Q: What surface of the target does the binder cover?

A: It covers a mostly helical face of small ribosomal subunit protein uS15 from Leptospira interrogans serogroup Icterohaemorrhagiae serovar copenhageni, where hydrophobic side chains lie among lysines, arginines and histidines. All structures and outcomes here are computed predictions, plausible but unconfirmed by measurement.

Q: The target sequence is: MIATEQKKQIISNFARKAGDTGSTEVQIALIDARIKELNEHFKTHKKDFHSKTGLLRLVGKRKKLLDYLKRTELERYKKLIETLGLRK

The starting minibinder, 65 residues with two helices, is: SGGEEAERAPVRAIARSLLRDIDRERRELRAREDDEEIRESIRRVIRILDELERDQRDLLRFLEQ

Folding the sequences together gives this model.
Amino acid sequence: MIATEQKKQIISNFARKAGDTGSTEVQIALIDARIKELNEHFKTHKKDFHSKTGLLRLVGKRKKLLDYLKRTELERYKKLIETLGLRK
Amino acid sequence: SGGEEAERAPVRAIARSLLRDIDRERRELRAREDDEEIRESIRRVIRILDELERDQRDLLRFLEQ
């Protein structure tokens, strides 16, 4: 409901061309943004280790999508990890 | 550009899987709201999950265009 212009820019930046999608990249980028929000949240809520299960599941999902992209579209993977700051 | 549907189907499946994960996680978090010490943190995490749910639903709508 909030900040849809930023989401539109993420989708637009990673959409490739008509009929094709960088939808794997868009999905990874959207998940990554929420992981970063959760990481910042838990820096100031250290007593809430019970809620970290959701963060761990998102990190796992992002890893699965990244592994898929790396295996199927290596050059797109390399650009994505650089853009998101997920080097190495 | 043959194979556009073949590329979209896996993305849709992953988005729906995420929606199911979010529903489960939200229910588990709400069951812990009785703990006053972490109630505010739980509510903020649920809000972030609601945003992720919106992201995935928007993505599904975009793909159907």

What does the first step, V11L/R24Y/I38R, do to this binder?

A: The modelled interface deteriorates sharply, and no reliable bound arrangement emerges. Binder Val11 originally sits against target Ser23 and Gln27, and binder Ile38 against target Lys47 and Asp48. An arginine beside that lysine may outweigh any relief from removing binder Arg24 near target Arg57, but the effects cannot be separated.

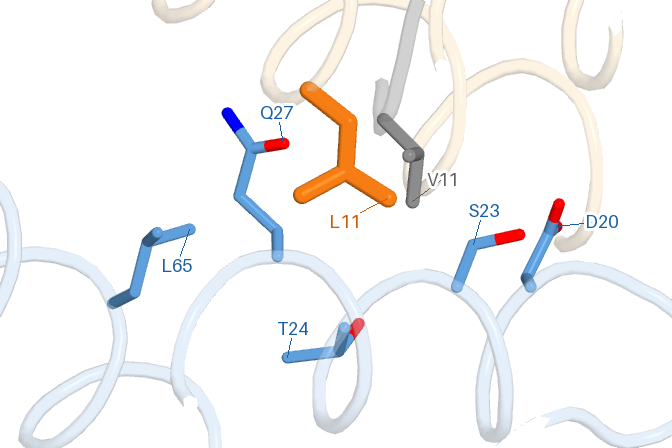
V11L near target Ser23 and Gln27, with the old side chain gray, the new one orange and target residues blue. The close-ups each come from a single predicted structure, whose polar contacts are dashed; the discussion ignores those that don't recur across predictions.

Q: What about L52D/L63H, on the second helix?

A: There is a large deterioration, with no convincing placement. Binder Leu52 normally nestles among target Ile31, Arg34 and Leu58, while binder Leu63 only grazes the target. Burying a charge at 52 is the likelier problem.

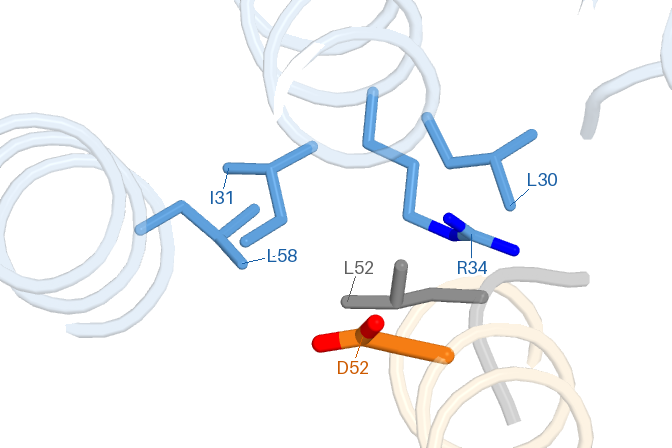
L52D beside target Ile31, Arg34 and Leu58.

Q: How does V11A/L59A/F62L fare?

A: The modelled interface deteriorates severely, leaving the binder's position uncertain. The original side chains together cover target Ile11, Ser23, Val26 and Gln27, so shrinking them all probably removes too much packing.

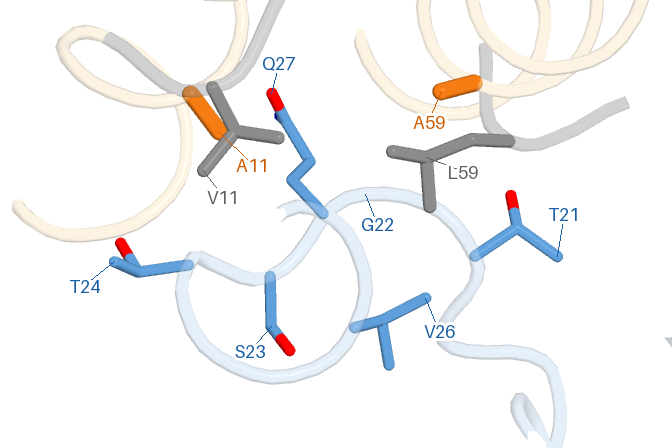
V11A and L59A near target Ser23, Val26 and Gln27.

Q: And V11T/R32L?

A: Again the deterioration is steep, without a dependable complex. Threonine brings a hydroxyl to where valine meets target Ser23 and Gln27, and leucine replaces the arginine lying against target His50. Either could be responsible.

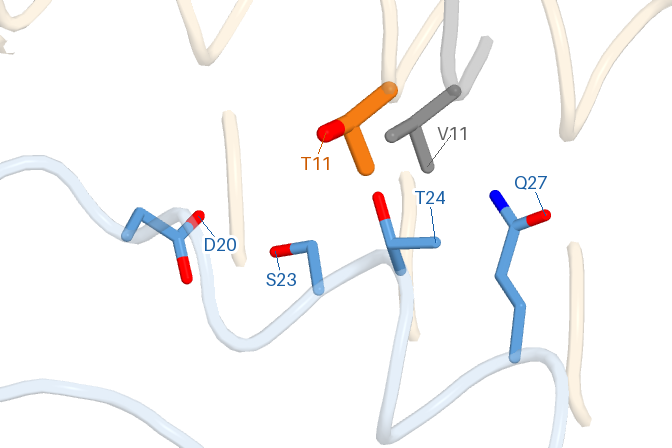
V11T beside target Ser23, Thr24 and Gln27.

Q: What follows from L29E/E37Q?

A: The modelled interface deteriorates greatly and has no clear geometry, so the starting design remains the current lead. Binder Leu29 originally rests on target Ser51, and binder Glu37 pairs with target Lys47. Charging the former contact while neutralizing the latter may loosen the region around the binder's loop.

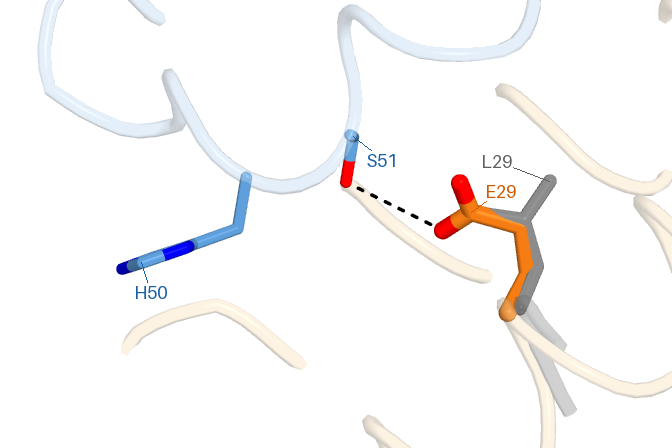
L29E near target His50 and Ser51.

Q: What happens with L18V/R32L/F62Y?

A: A marked deterioration results. Binder Val18 keeps target Lys61 but cannot reach Ile31, binder Leu32 still meets target His50, and binder Tyr62 loses target Ile11. The backbone hydrogen bond from binder Val11 to target Gln27 also disappears. The losses are too scattered to assign to one substitution.

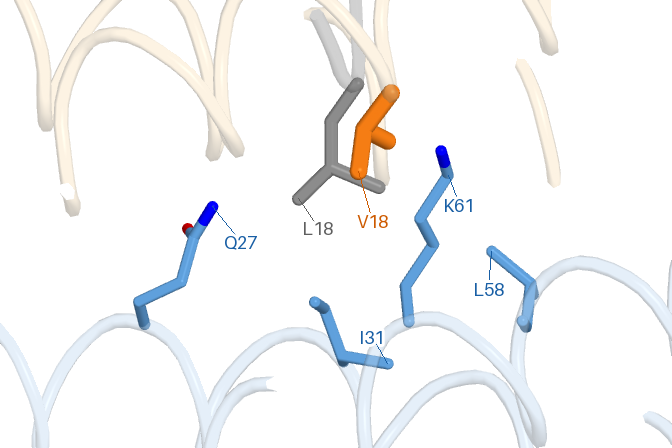
L18V near target Ile31 and Lys61.

Q: What does I14V/S17E/E25Y do?

A: The modelled interface improves, and this becomes the current lead. Binder Tyr25 gives up glutamate's salt bridge to target Arg57, instead lying against target Ser51, Gly54 and Leu55 and hydrogen bonding to the backbones of Ser51 and Leu55. Glycine's lack of a side chain plausibly makes room for the ring. Binder Glu17 trades serine's hydrogen bond to target Lys61 for packing there and a salt bridge to target Lys64. Binder Val14 keeps target Gln27 and Leu65 and adds Lys61. Any of these may contribute.

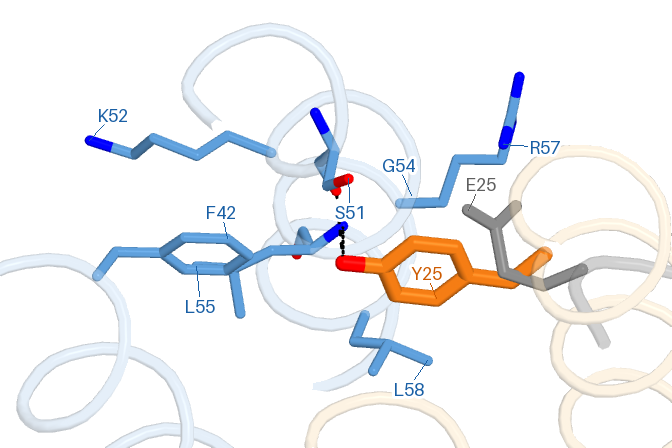
E25Y among target Ser51, Gly54, Leu55 and Arg57.

Q: On that background, what comes of V14D/E51Y/L63M?

A: The modelled interface deteriorates heavily. Binder Asp14 pairs with target Lys64, which binder Glu17 loses, and puts a charge against the hydrophobic target Leu65. Binder Tyr51 forfeits the salt bridge to target Arg34, while Met63 stays peripheral. The aspartate is a plausible cause.

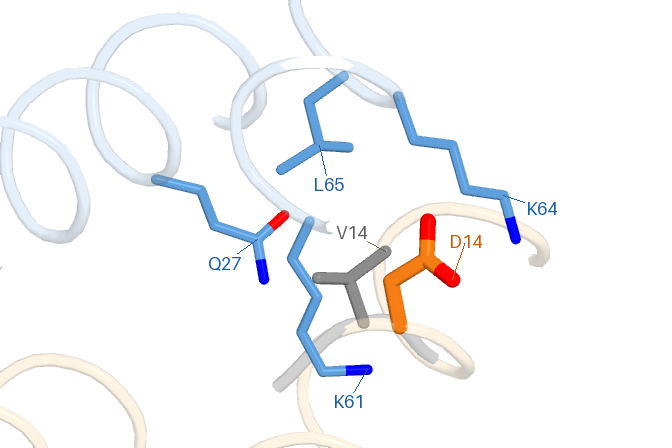
V14D beside target Lys64 and Leu65.

Q: How about S41N/R54Y?

A: This step brings a deterioration. Binder Ser41 hydrogen bonds to target His41 and Asp48, whereas asparagine merely leans on target His41 and His45. Binder position 54 has little contact either way, suggesting that the small hydroxyl's fit matters most.

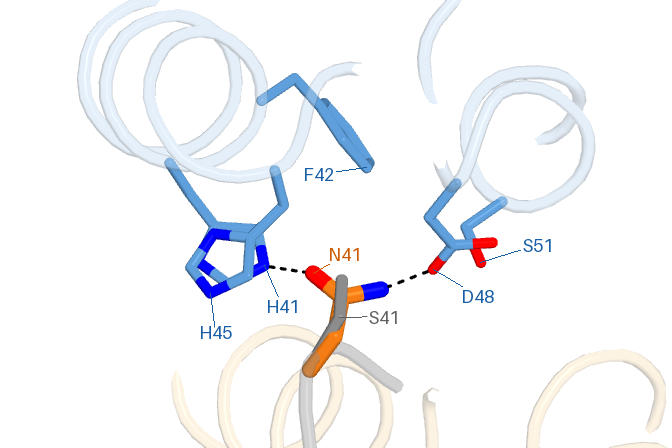
S41N among target His41, His45 and Asp48.

Q: And R32E/E51D?

A: The modelled interface deteriorates. Binder Glu32 loses arginine's hydrogen bond to target Ser51 and most of its contact with His50. Binder Asp51 keeps the salt bridge to target Arg34 but sits near the similarly charged target Glu37. Losing the arginine's reach may be the greater cost.

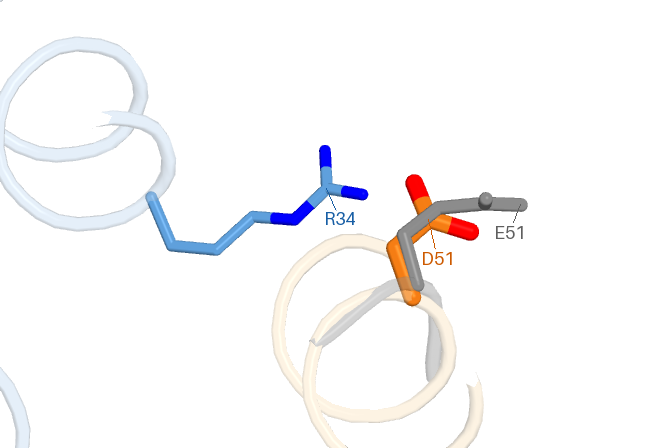
E51D beside target Arg34.

Q: What is the result of Y25N/I38H/I48D?

A: The deterioration is severe, and the binder has no trustworthy placement. Asparagine probably cannot replace the ring's packing over target Gly54, and aspartate puts a charge where binder Ile48 meets target Arg34, Glu37 and Leu38. The loop isoleucine against target Lys47 also goes, so the cause stays unresolved.

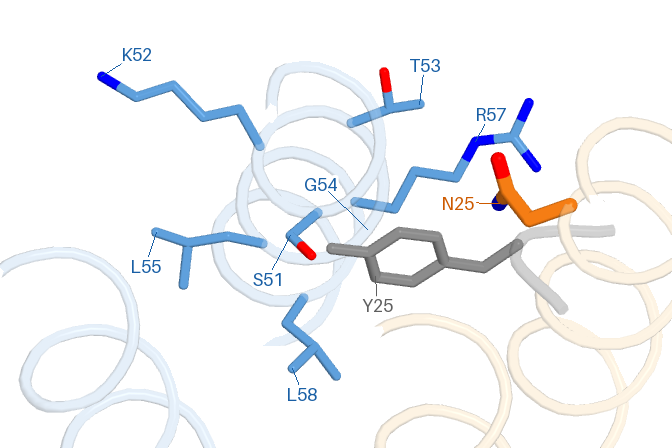
Y25N near target Ser51, Gly54 and Leu55.

Q: Where does L52H/L63K leave things?

A: The modelled interface deteriorates. Binder His52 retains target Arg34 and Leu58 but loses Ile31, and binder Ile48 and Glu51 stop packing against that arginine. With binder Lys63 making no lasting contact, the polar ring at 52 seems a poor replacement for leucine.

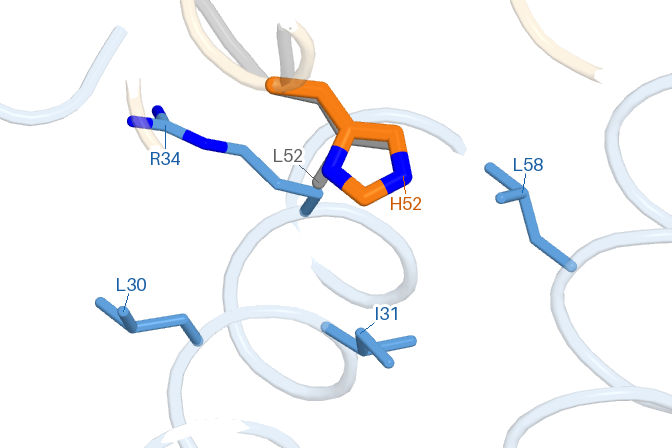
L52H among target Ile31, Arg34 and Leu58.

Q: What about I48M/Q56N?

A: It causes a large deterioration. Binder Met48 loses target Arg34, and the shorter Asn56 loses the hydrogen bond to target Gln27. Binder Val11 and Val14 also shed contacts with that glutamine, so these modest substitutions appear to disturb both helices.

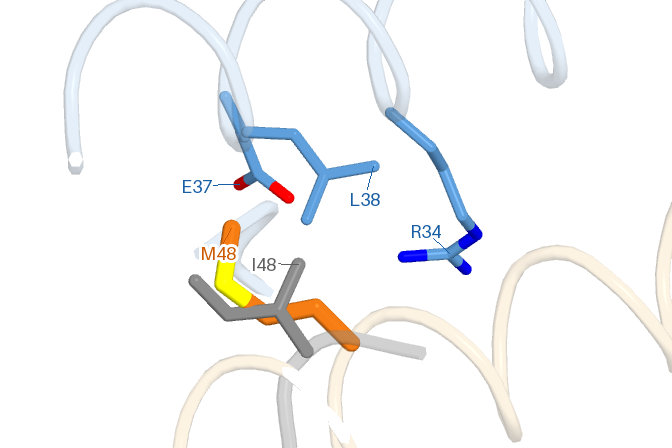
I48M beside target Arg34, Glu37 and Leu38.

Q: How does P10F/L18V turn out?

A: The modelled interface improves, and both substitutions join the current lead. Binder Pro10 meets only target Tyr68, whereas phenylalanine spreads across Lys64, Leu65 and Tyr68. Binder Glu7 gains hydrogen bonds to target Thr24, although binder Asp58 loses its salt bridge to target Lys7. Since binder Val18 again gives up target Ile31, the aromatic ring is the likelier benefit, though it is not tested alone.

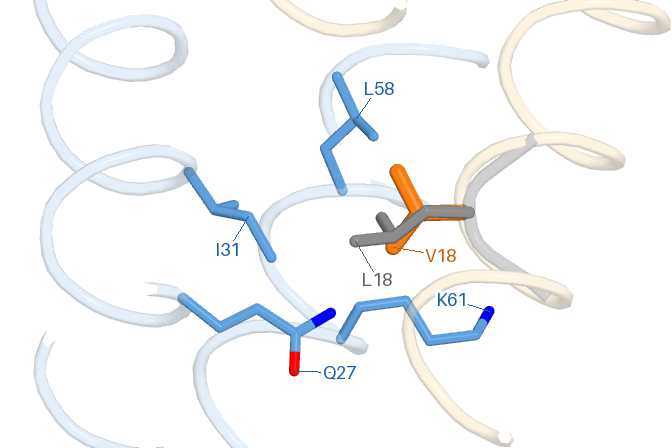
L18V with target Ile31, Leu58 and Lys61.

Q: From there, what does R8L/E51L/L63V do?

A: The modelled interface is essentially unchanged, and the current lead stays. Binder Leu8 loses target Gly19, Val63 remains marginal, and Leu51 touches target Arg34 without a salt bridge. That charge pair seems dispensable, or is offset as binder Asp58 regains target Lys7.

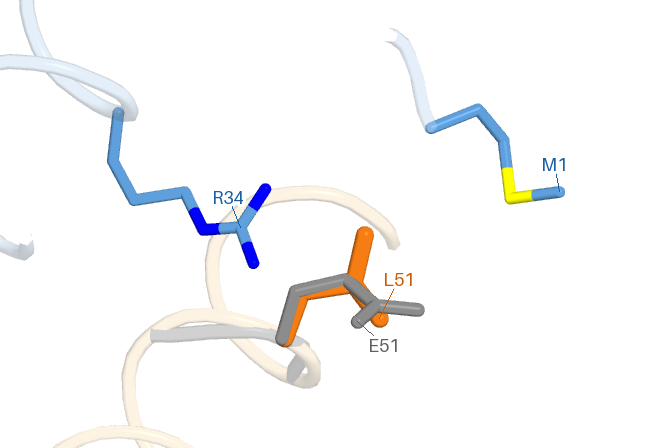
E51L near target Met1 and Arg34.

Q: And V11M/E28Q/Q56N?

A: The modelled interface holds about level, so nothing is carried forward. Binder Met11 adds target Gly22 and a backbone hydrogen bond to Gln27. Binder Gln28 loses the salt bridge to target Arg57, and Asn56 the hydrogen bond to target Gln27. Gains and losses may cancel.

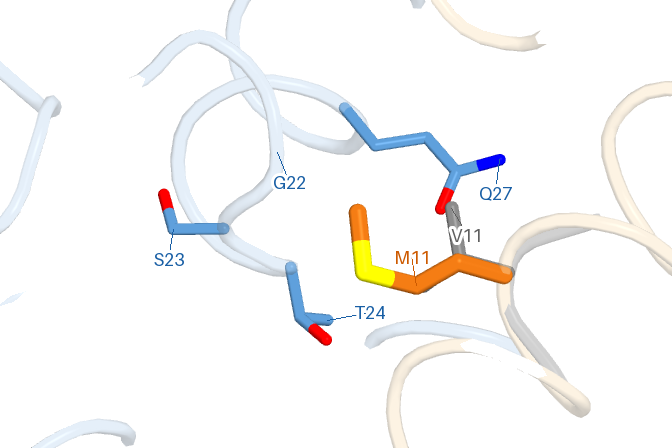
V11M beside target Gly22, Ser23, Thr24 and Gln27.

Q: What happens with R8T/F10D/R24E?

A: The modelled interface deteriorates. Binder Asp10 only brushes target Tyr68, surrendering the ring's broad contact, which is probably the main cost. Binder Thr8 loses target Gly19, and binder Glu24 scarcely reaches target Arg57 despite its complementary charge.

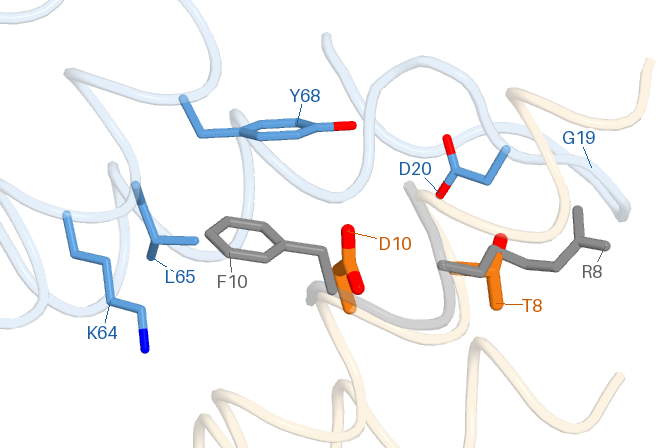
F10D and R8T with target Gly19, Asp20, Lys64, Leu65 and Tyr68.

Q: What is the effect of E37A/E51D/L59Y?

A: There is little net change, and the current lead stands. Binder Tyr59 adds target Ser23 and Val26, hydrogen bonding to the serine's backbone, but binder Val11 and Val14 slip off target Gln27. Binder Ala37 loses the salt bridge to target Lys47, while Asp51 keeps the one to target Arg34.

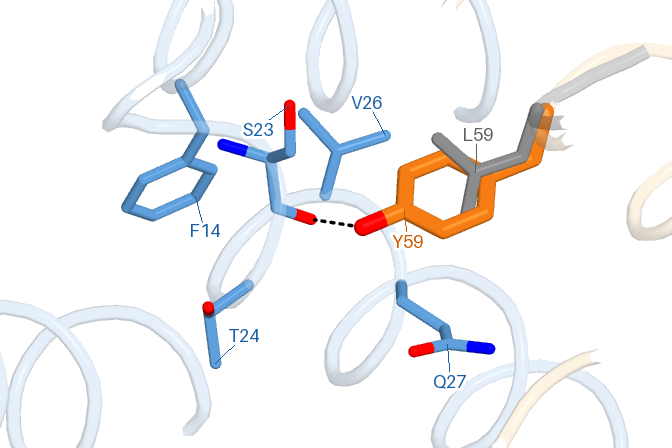
L59Y near target Ser23, Val26 and Gln27.

Q: How does R44T/F62V fare?

A: The modelled interface stays much the same, and neither substitution is kept. Binder Thr44 rests on target His41 as arginine does, and binder position 62 has little contact before or after, which may explain the tolerance.

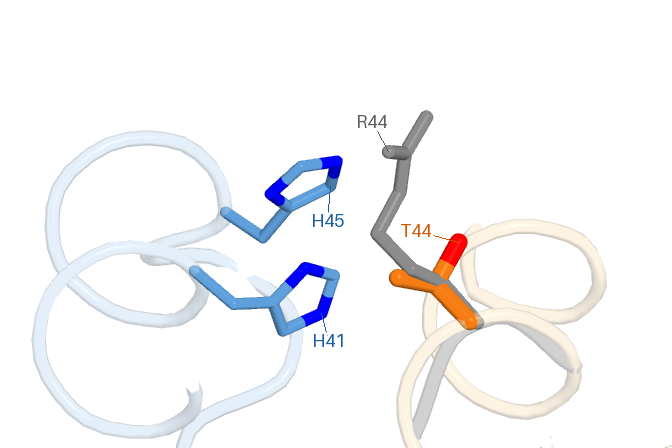
R44T beside target His41 and His45.

Q: Which design is best overall?

A: It is the one carrying P10F/I14V/S17E/L18V/E25Y, whose modelled interface is confidently placed and greatly improved over the start.

Its sequence is: SGGEEAERAFVRAVAREVLRDIDRYRRELRAREDDEEIRESIRRVIRILDELERDQRDLLRFLEQ

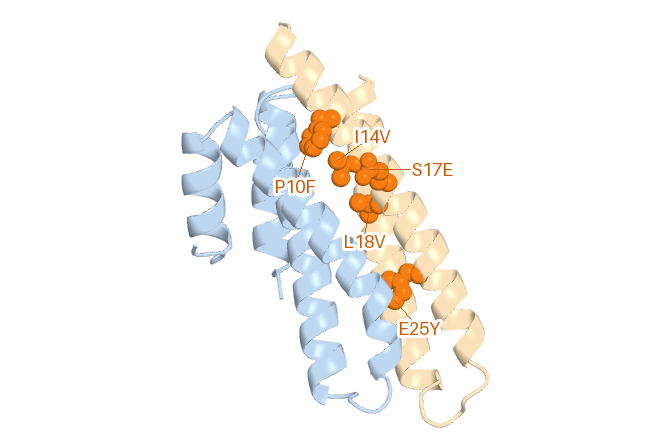
The whole final complex, with the target pale blue, the binder pale orange and side chains that differ from the start as orange spheres.

Q: What does this target want from a binder?

A: On the binder's first helix, the predictions favor aromatic rings at 10, against target Leu65 and Tyr68, and at 25, where tyrosine covers target Gly54 and bonds to nearby backbone. Between them, they favor nonpolar residues at 11 and 14, and acids at 17 and 21 facing target Lys64 and Lys61. Further along, they favor binder Arg32 reaching target Ser51, a small hydroxyl at 41 for target His41 and Asp48, and aliphatic residues at 45, 48 and 52 over target Leu38, Ile31 and Leu58.

Binder positions 44, 51 and 62 look more forgiving. The predictions disfavor aspartate at the packing positions 10, 14, 48 and 52, histidine at 52 and asparagine at 41, although every step combines substitutions, so each preference remains an inference.